The target is the core-binding domain of XerC, a tyrosine recombinase from Mycobacterium bovis. The site is a largely helical surface where hydrophobic side chains lie beside acidic ones, and the binder is a 125-residue nanobody.

Target sequence: MQAILDEFDEYLALQCGRSVHTRRAYLGDLRSLFAFLADRGSSLDALTLSVLRSWLAATAGAGAARTTLARRTSAVKAFTAWAV

Starting nanobody: QVQLQESGGGLVQAGGSLRLSCAASGGTFNLNLMGWFRQAPGKEREFVAASSKFTGSTYYADSVRGRFTISRDNAKNTVYLEMNSLKPEDTAVYYCAAARPLVNIERFERGSVFWGQGTQVTVSS

The predicted pose of the binder on its target:
Amino acid sequence: MQAILDEFDEYLALQCGRSVHTRRAYLGDLRSLFAFLADRGSSLDALTLSVLRSWLAATAGAGAARTTLARRTSAVKAFTAWAV
Amino acid sequence: QVQLQESGGGLVQAGGSLRLSCAASGGTFNLNLMGWFRQAPGKEREFVAASSKFTGSTYYADSVRGRFTISRDNAKNTVYLEMNSLKPEDTAVYYCAAARPLVNIERFERGSVFWGQGTQVTVSS
């Protein structure tokens, strides 16, 4: 898991030019996603776009602030652009 | 475009061992799953083994579990297959395979991958 976080951080910094603050926030969002997977007994190797959407839906259903949902949506967009 | 270069194939007696290597190059994108498939004459290409960079997990087809070991050197973007206790039915062209990060293990096993050129492994009885 740390390897994917380090590689995504590097992508955000070097290819996307993202600020330290944005990168920190997006990495926190990915850690939340990884915890969501672990709670469901799922491996990162089984990740799909459907699971990413379920994680966003769970974020909204838990009453997260609109700014948190917007940030996690942006983090998913950046992650999928990198990963697909 | 990712390029995969296999090496290490050859002729070996039954019960023997062989080590395959595959180096990935030419790409600007990340790879997570890398591994091996094989195709015997007249048969469909079948999954053999995979290694995940992100989780460190390894995956094996039942026919090779306990005999083959996959490993990788992430600094070199290289994956290895150590094949022990080889049997004549292991005779095949072995293909290196790699996939972009969101290709999950299920899709990888179905061949949603970049392919190498293949290396022949022949196990004589």
């Amino acid at each position: 898991m740390q390897a994917i976080l380090d590689e995504f951080d590097e992508y955000l910094a070097l290819q996307c030019g993202r600020s330290v603050h944005t990168r920190r926030a997006y990495l926190g969002d990915l850690r939340s996603l990884f915890a969501f997977l672990a709670d469901r007994g799922s491996s990162l190797d089984a990740l799909t776009l459907s699971v990413l959407r379920s994680w966003l839906a769970a974020t909204a259903g838990a009453g997260a602030a609109r700014t948190t949902l917007a940030r996690r949506t942006s983090a998913v967009k950046a992650f999928t652009a990198w990963a697909v | 475009q990712v390029q995969l270069q296999e090496s290490g194939g050859g002729l070996v007696q039954a019960g023997g061992s062989l080590r395959l290597s595959c180096a990935a190059s030419g790409g600007t994108f990340n790879l997570n799953l890398m591994g091996w498939f094989r195709q015997a004459p007249g048969k469909e290409r079948e999954f053999v083994a995979a290694s995940s960079k992100f989780t460190g997990s390894t995956y094996y087809a039942d026919s090779v579990r306990g005999r083959f070991t996959i490993s990788r050197d992430n600094a070199k973007n290289t994956v290895y297959l150590e094949m022990n206790s080889l049997k004549p039915e292991d005779t095949a062209v072995y293909y290196c395979a790699a996939a972009r990060p969101l290709v999950n293990i299920e899709r990888f096993e179905r061949g949603s991958v970049f392919w190498g050129q293949g290396t022949q492994v022949t196990v004589s009885s």

All structures and binding effects here are computed, not measured. Numbering runs sequentially along each chain rather than following an antibody scheme. Each round modifies the best design so far, the incumbent, within its binding loops: CDR1, CDR2 and CDR3.

## Round 1: Lys53→Arg/Phe54→Leu

According to the structural model, Lys53→Arg/Phe54→Leu in CDR2 decreases binding. Lys53 originally forms a salt bridge with the target's Glu7, while Phe54 rests on its Ile4 and shares a backbone hydrogen bond with its Met1. The variant has no reliable pose to explain the loss, and the starting design stays.

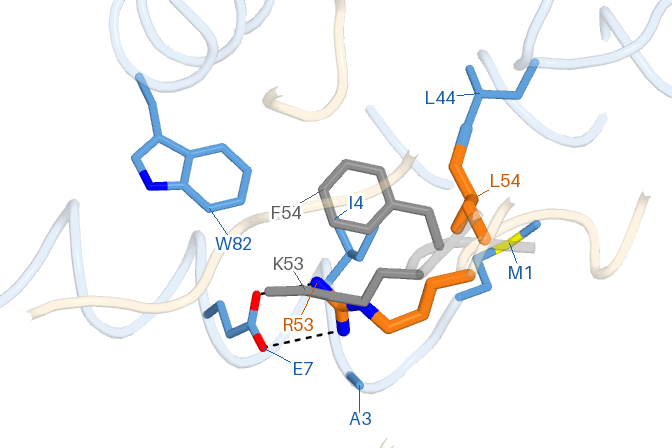
Lys53→Arg/Phe54→Leu near target Met1, Ile4 and Glu7, with old side chains gray, new ones orange and target residues blue. Only one of the repeated predictions is pictured each time, with dashes for its possible hydrogen bonds; the text goes by what most predictions agree on, which may be fewer bonds.

## Round 2: Pro101→Val/Asn104→Gly

With Pro101→Val/Asn104→Gly in CDR3, recognition is predicted to improve. Valine keeps proline's contact with target Ala83 and also reaches Trp82. Asn104 lay against target Ala46, whereas glycine only grazes Asp45 and Leu47. Binder Phe29 also gains contact with target Trp82. Added packing may help, though neither change is isolated. Both carry forward.

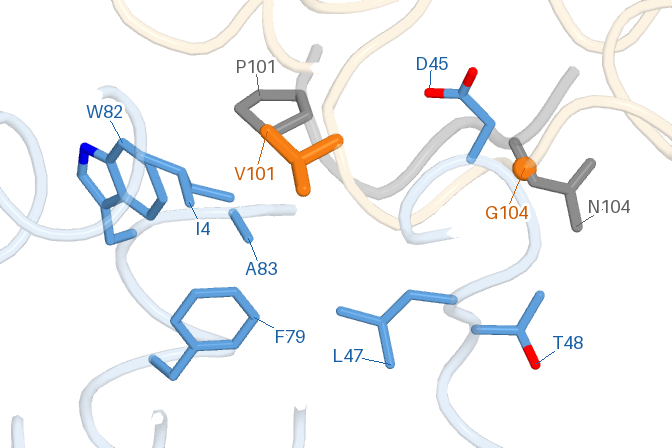
Pro101→Val/Asn104→Gly with target Asp45, Leu47, Trp82 and Ala83.

## Round 3: Phe29→Gly/Phe54→Tyr

The Phe29→Gly/Phe54→Tyr variant is modelled to bind better than the incumbent. In CDR1, glycine gives up phenylalanine's contact with target Trp82. Tyr54 keeps the ring against target Ala3, Ile4 and Glu7, adding contact with Leu44 and a hydrogen bond to Glu7. A hydroxyl suits that carboxylate and may contribute, but the changes share the credit, and both are kept.

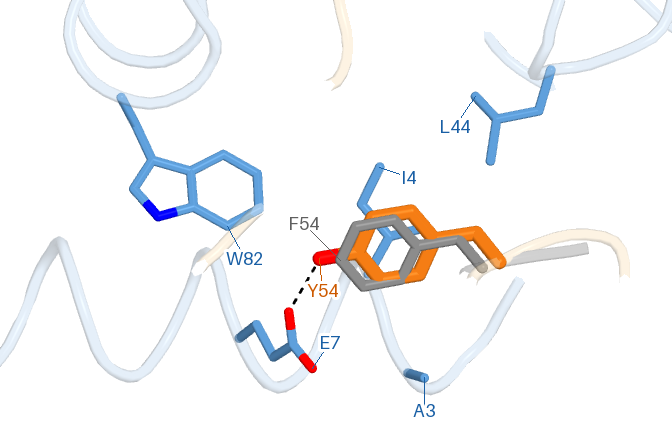
Phe54→Tyr among target Ala3, Ile4, Glu7 and Leu44.

## Round 4: Tyr59→Trp/Val101→Ile

For Tyr59→Trp/Val101→Ile, the predicted verdict is a weaker binder. In CDR2, tryptophan still touches target Asp45 but loses tyrosine's hydrogen bond to it. Ile101 adds contact with target Trp82 and a backbone bond to Ala83, apparently too little compensation.

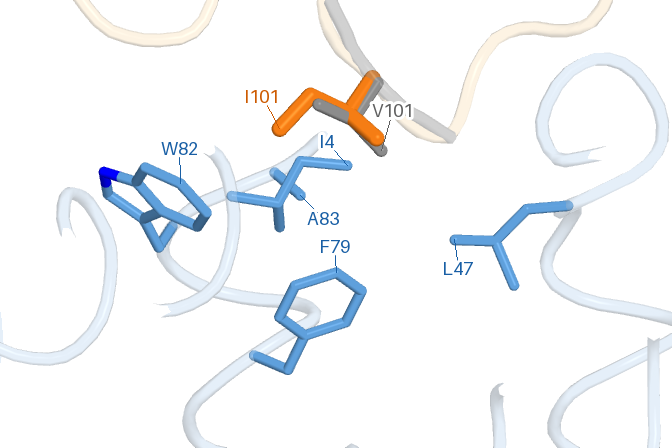
Val101→Ile beside target Ile4, Trp82 and Ala83.

## Round 5: Tyr54→Ile

In the model, Tyr54→Ile reduces binding. Isoleucine still meets target Ile4 and Leu44 and gains a backbone bond to Met1, but lets go of Ala3 and Glu7. Binder Lys53 loses its salt bridge too. Hydrophobic bulk alone seems insufficient for this partly acidic patch.

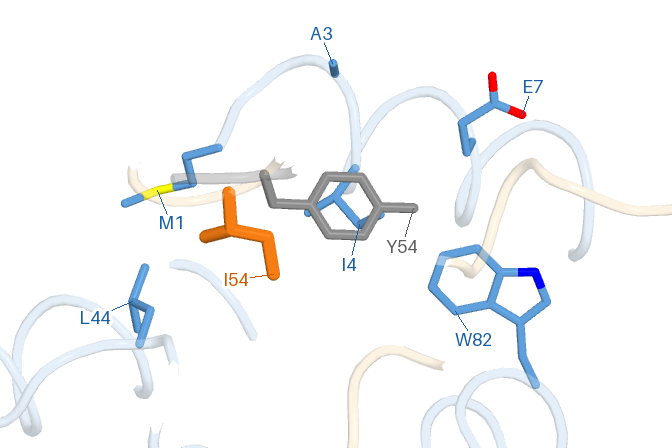
Tyr54→Ile with target Met1, Ile4, Glu7 and Leu44.

## Round 6: Leu33→Ile/Tyr54→Arg

Make Leu33→Ile/Tyr54→Arg, and recognition is expected to deteriorate sharply. Leu33 in CDR1 only brushes target Asp45, whereas Tyr54 is closely engaged. The variant cannot be placed confidently, but arginine's charge may be a poor trade for a well-packed ring, even near target Glu7.

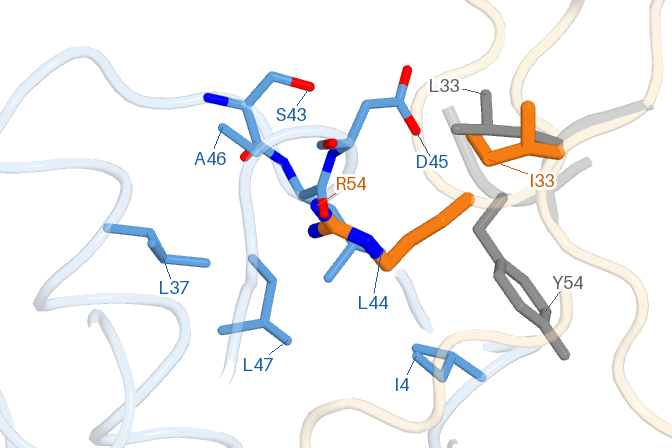
Leu33→Ile/Tyr54→Arg overlaid on the incumbent's pose, near target Ile4, Leu44 and Asp45.

## Round 7: Ser52→Val/Gly104→Leu

The Ser52→Val/Gly104→Leu variant fares far worse than the incumbent in prediction. Ser52 in CDR2 hydrogen-bonds to target Asp45, which valine's side chain cannot do. Leucine adds bulk where Gly104 skims target Asp45, Leu47 and Thr48. Without a dependable pose, either could be responsible.

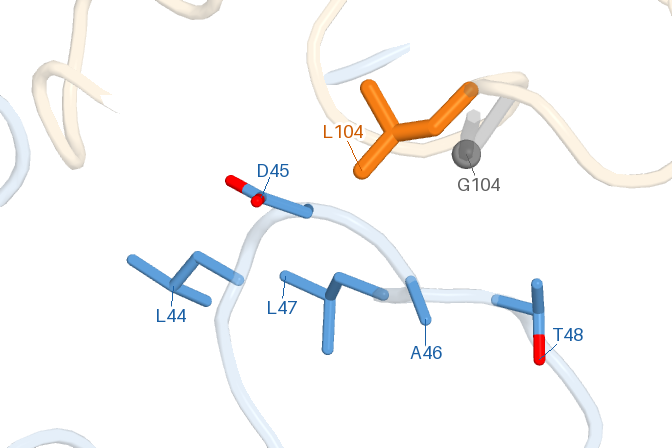
Gly104→Leu beside target Asp45, Leu47 and Thr48.

## Round 8: Leu102→Ser/Ile105→His

For Leu102→Ser/Ile105→His in CDR3, the computed verdict is a severely impaired binder. Leu102 nestles among target residues including Leu47, Leu52, Phe79 and Ala83, while Ile105 lies against Asp45 and bonds to its backbone. No trustworthy pose emerges, but small, polar serine would probably leave the hydrophobic patch poorly covered.

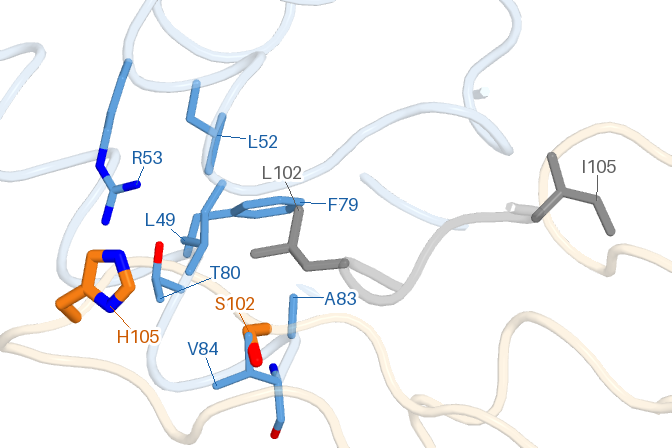
Leu102→Ser/Ile105→His overlaid on the incumbent's pose, with target Leu52, Phe79 and Ala83.

## Round 9: Arg100→Asn/Leu102→Tyr

The model indicates that Arg100→Asn/Leu102→Tyr greatly decreases binding. In the incumbent's CDR3, Arg100 leans on target Val84 and Leu102 fills the hydrophobic patch. Tyrosine may be too large or polar there, though the pose is uncertain and the shorter Asn100 could also matter.

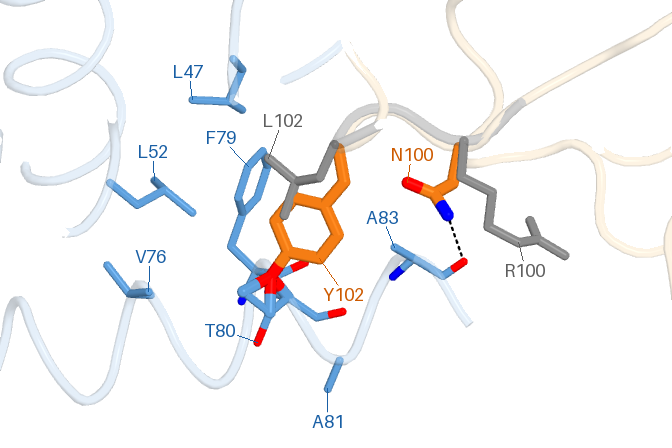
Arg100→Asn/Leu102→Tyr with target Leu47, Leu52, Phe79 and Ala83.

## Round 10: Leu102→Lys

With Leu102→Lys alone, predicted recognition falls steeply. The new contacts cannot be read with confidence, but this change isolates the position. Lysine would bring a charge among target Leu47, Leu52 and Phe79, where shedding its surrounding water is likely to be costly.

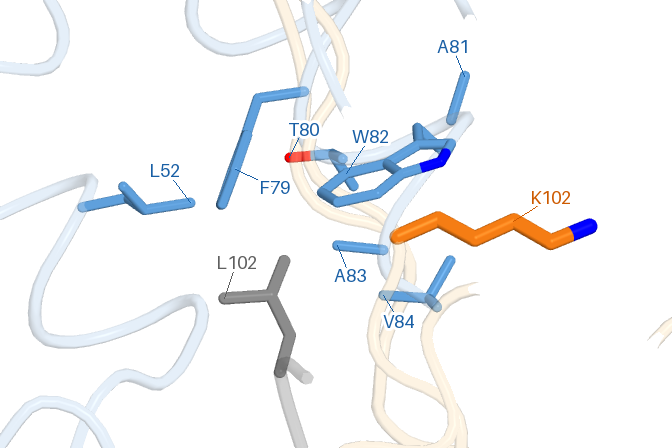
Leu102→Lys overlaid on the incumbent's pose, near target Leu52, Phe79 and Thr80.

## Round 11: Asn32→Arg/Tyr59→Phe

The Asn32→Arg/Tyr59→Phe variant is predicted to bind far worse than the incumbent. Both Asn32 in CDR1 and Tyr59 hydrogen-bond to target Asp45. Phenylalanine lacks the hydroxyl, and arginine may be too long to stand in for asparagine, though no reliable pose confirms this.

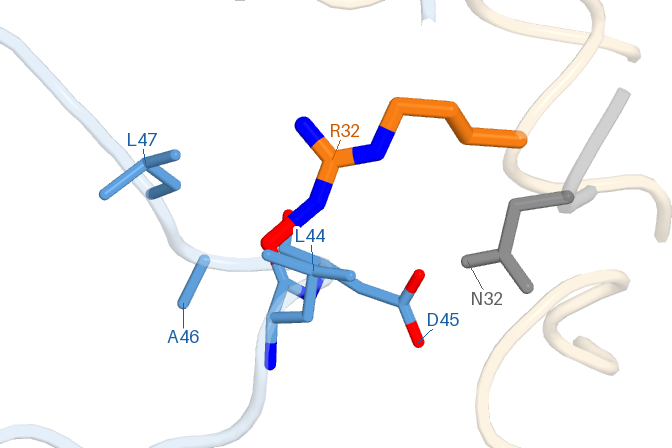
Asn32→Arg near target Leu44, Asp45 and Leu47.

## Round 12: Asn30→Tyr/Ile105→Tyr

Asn30→Tyr/Ile105→Tyr comes out as a much weaker predicted binder. In CDR1, Tyr30 stays against target Trp82 but loses asparagine's hydrogen bond to that residue's backbone. Tyr105 preserves isoleucine's contacts with target Asp45. The lost bond may matter, but the contacts hardly explain so large a drop.

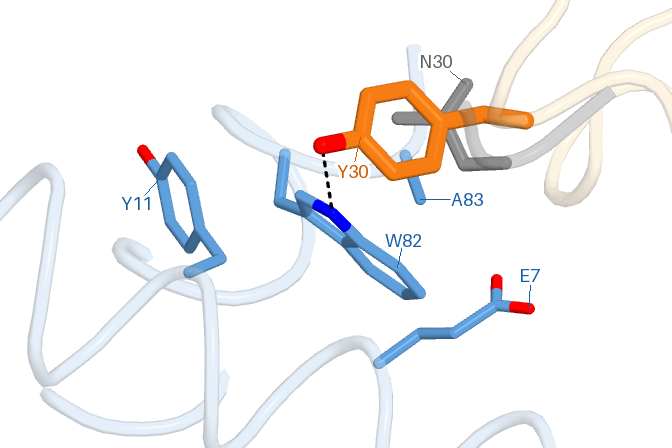
Asn30→Tyr with target Glu7, Tyr11 and Trp82.

## Round 13: Asn30→Thr/Val101→Tyr

According to the model, Asn30→Thr/Val101→Tyr greatly reduces binding. Thr30 touches target Trp82 and Ala83 without asparagine's bond to the backbone. Tyr101 retains valine's contacts with target Ile4 and Ala83, adding Trp82 and a hydrogen bond to Glu7. The bond from Asn30 is again a suspect, although the bulky tyrosine cannot be cleared.

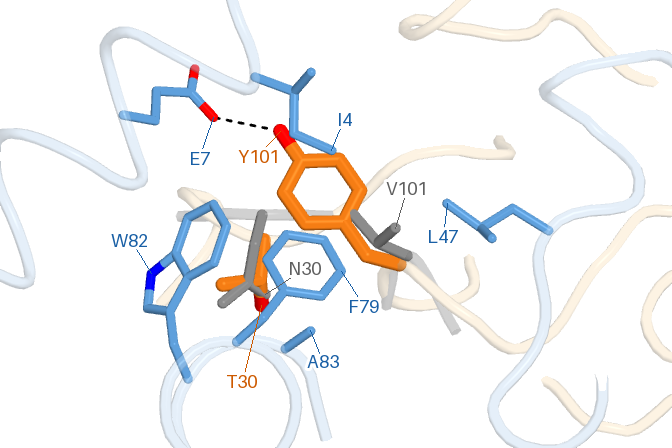
Asn30→Thr/Val101→Tyr among target Ile4, Glu7, Trp82 and Ala83.

## Round 14: Ser52→Arg/Thr55→Tyr

Should Ser52→Arg/Thr55→Tyr be made, recognition is expected to worsen drastically. Both small CDR2 residues hydrogen-bond to target Asp45, and Thr55 also sits against Leu44. The variant's placement is unresolved, but these much larger side chains plausibly crowd the aspartate.

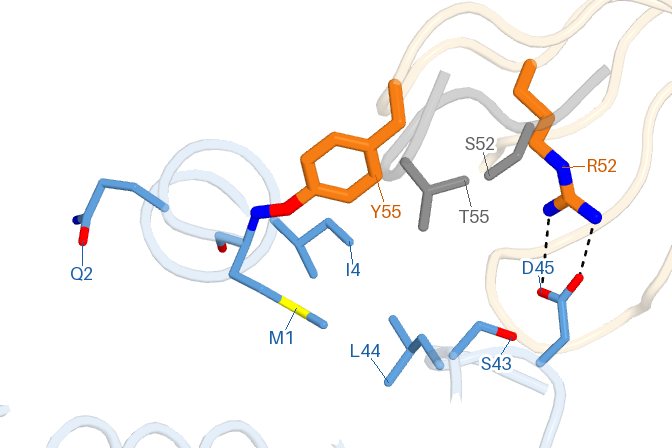
Ser52→Arg/Thr55→Tyr near target Ser43, Leu44 and Asp45.

## Round 15: Ser112→Gly

The Ser112→Gly variant is computed to bind better than the incumbent. This CDR3 position has no lasting contact with the target before or after, so contacts do not explain the gain. Glycine might let the loop settle more comfortably. The change carries forward.

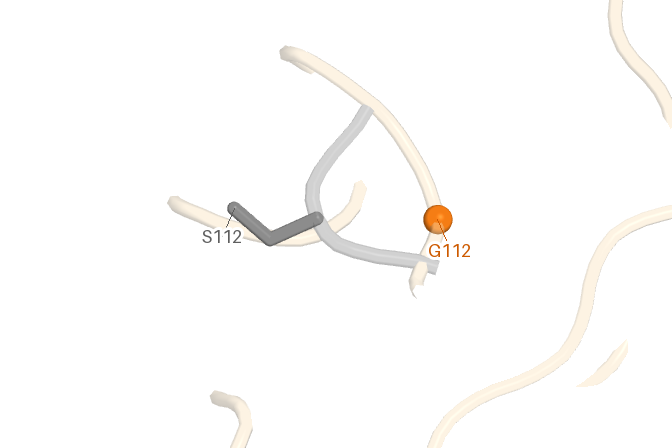
Ser112→Gly with the earlier binder overlaid on the variant's pose and no target residue close enough to draw.

## Round 16: Asn32→Ile/Leu102→Val

For Asn32→Ile/Leu102→Val, the prediction is a badly impaired binder. Isoleucine cannot supply asparagine's hydrogen bond to target Asp45, and valine may not reach as far into the hydrophobic patch as leucine. With no convincing pose, both explanations remain tentative.

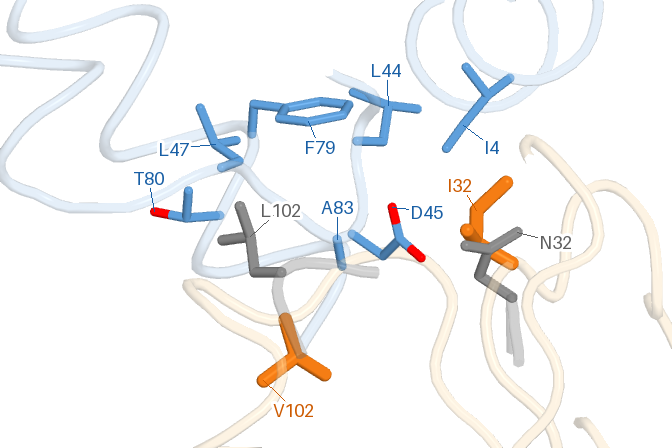
Asn32→Ile/Leu102→Val with target Asp45, Leu47, Phe79 and Ala83.

## Round 17: Tyr54→His/Ile105→Met

In the structural model, Tyr54→His/Ile105→Met weakens binding greatly. Histidine keeps a hydrogen bond to target Glu7 and contact with Ile4, but loses Met1, Ala3 and Leu44. Met105 retains the backbone bond to target Asp45 without isoleucine's packing. Despite gains elsewhere in CDR3, hydrogen bonds seem to need close packing around them.

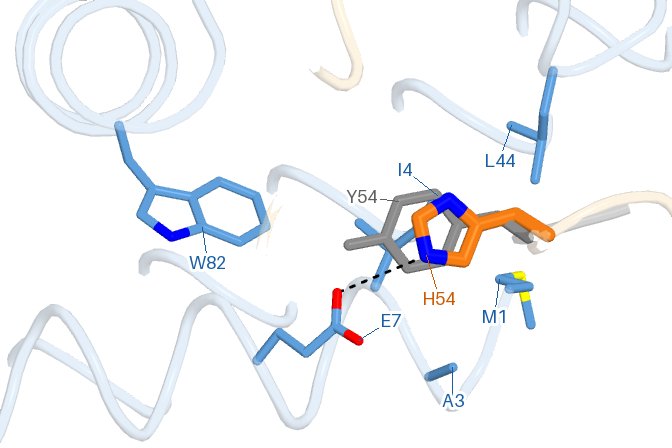
Tyr54→His among target Ala3, Ile4, Glu7 and Leu44.

## Round 18: Ser52→Thr/Tyr54→Asn

With Ser52→Thr/Tyr54→Asn, recognition is predicted to decline sharply. Asn54 retains only the contacts with target Ile4 and Leu44. Thr52 still bonds to target Asp45, and binder Ser57 joins in, but Tyr59 disengages. Both the missing ring and this rearrangement could contribute.

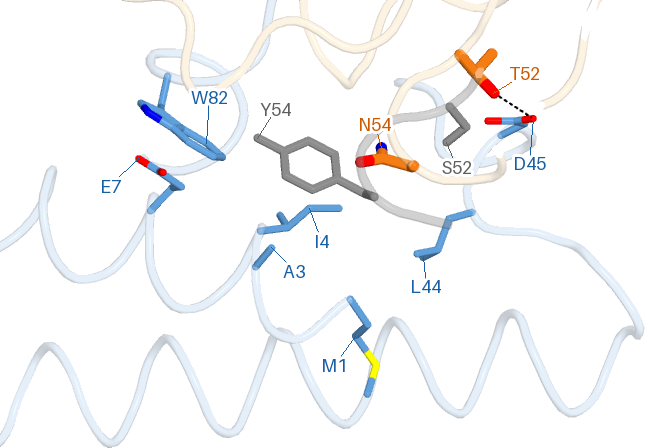
Ser52→Thr/Tyr54→Asn with target Ile4, Glu7, Leu44 and Asp45.

## Round 19: Tyr59→Phe

The Tyr59→Phe variant is modelled to bind far worse than the incumbent. The ring still lies against target Asp45, but its hydrogen bond disappears, as does the backbone bond between binder Tyr54 and target Met1. Since only a hydroxyl is removed, its bond to the aspartate appears important.

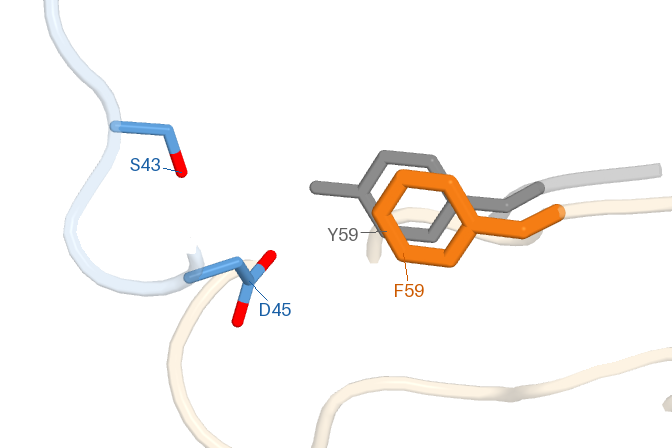
Tyr59→Phe beside target Ser43 and Asp45.

## The resulting design

The best design carries Phe29→Gly/Phe54→Tyr/Pro101→Val/Asn104→Gly/Ser112→Gly. It is predicted to bind far better than the starting nanobody, with a confidently modelled interface.

Final sequence: QVQLQESGGGLVQAGGSLRLSCAASGGTGNLNLMGWFRQAPGKEREFVAASSKYTGSTYYADSVRGRFTISRDNAKNTVYLEMNSLKPEDTAVYYCAAARVLVGIERFERGGVFWGQGTQVTVSS

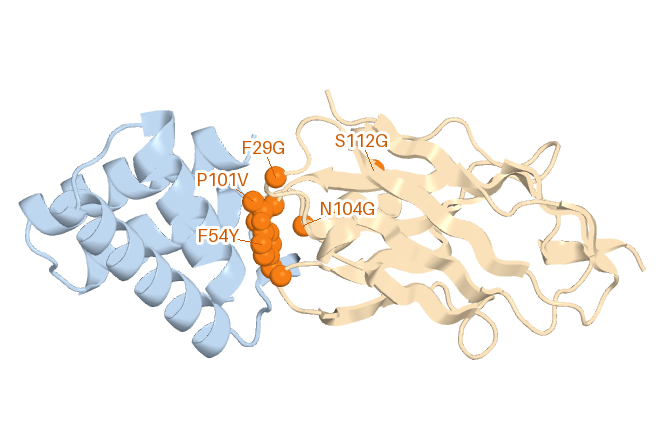
The final complex, with the target pale blue, the binder pale orange and side chains that differ from the start as orange spheres.

## What this target wants

The predictions favor surrounding target Asp45 with neutral hydrogen-bond donors: binder Asn32, Ser52, Thr55 and Tyr59, supported by the backbone and packing of Ile105. The evidence is most direct for the Tyr59 hydroxyl.

They also favor leucine at binder position 102 for the target's hydrophobic patch around Leu47, Leu52 and Phe79, with compact Val101 alongside it. At binder position 54, tyrosine combines packing on target Ala3, Ile4 and Leu44 with a hydrogen bond to Glu7, which also pairs with binder Lys53. Binder Asn30 secures the backbone of target Trp82. Glycine is favored at binder position 112 and accommodated at 29 and 104.

The changes to avoid, by these predictions, are removing or crowding the donors around target Asp45, putting charge or polarity at binder position 102, and replacing Tyr54 with a side chain that does only part of its job.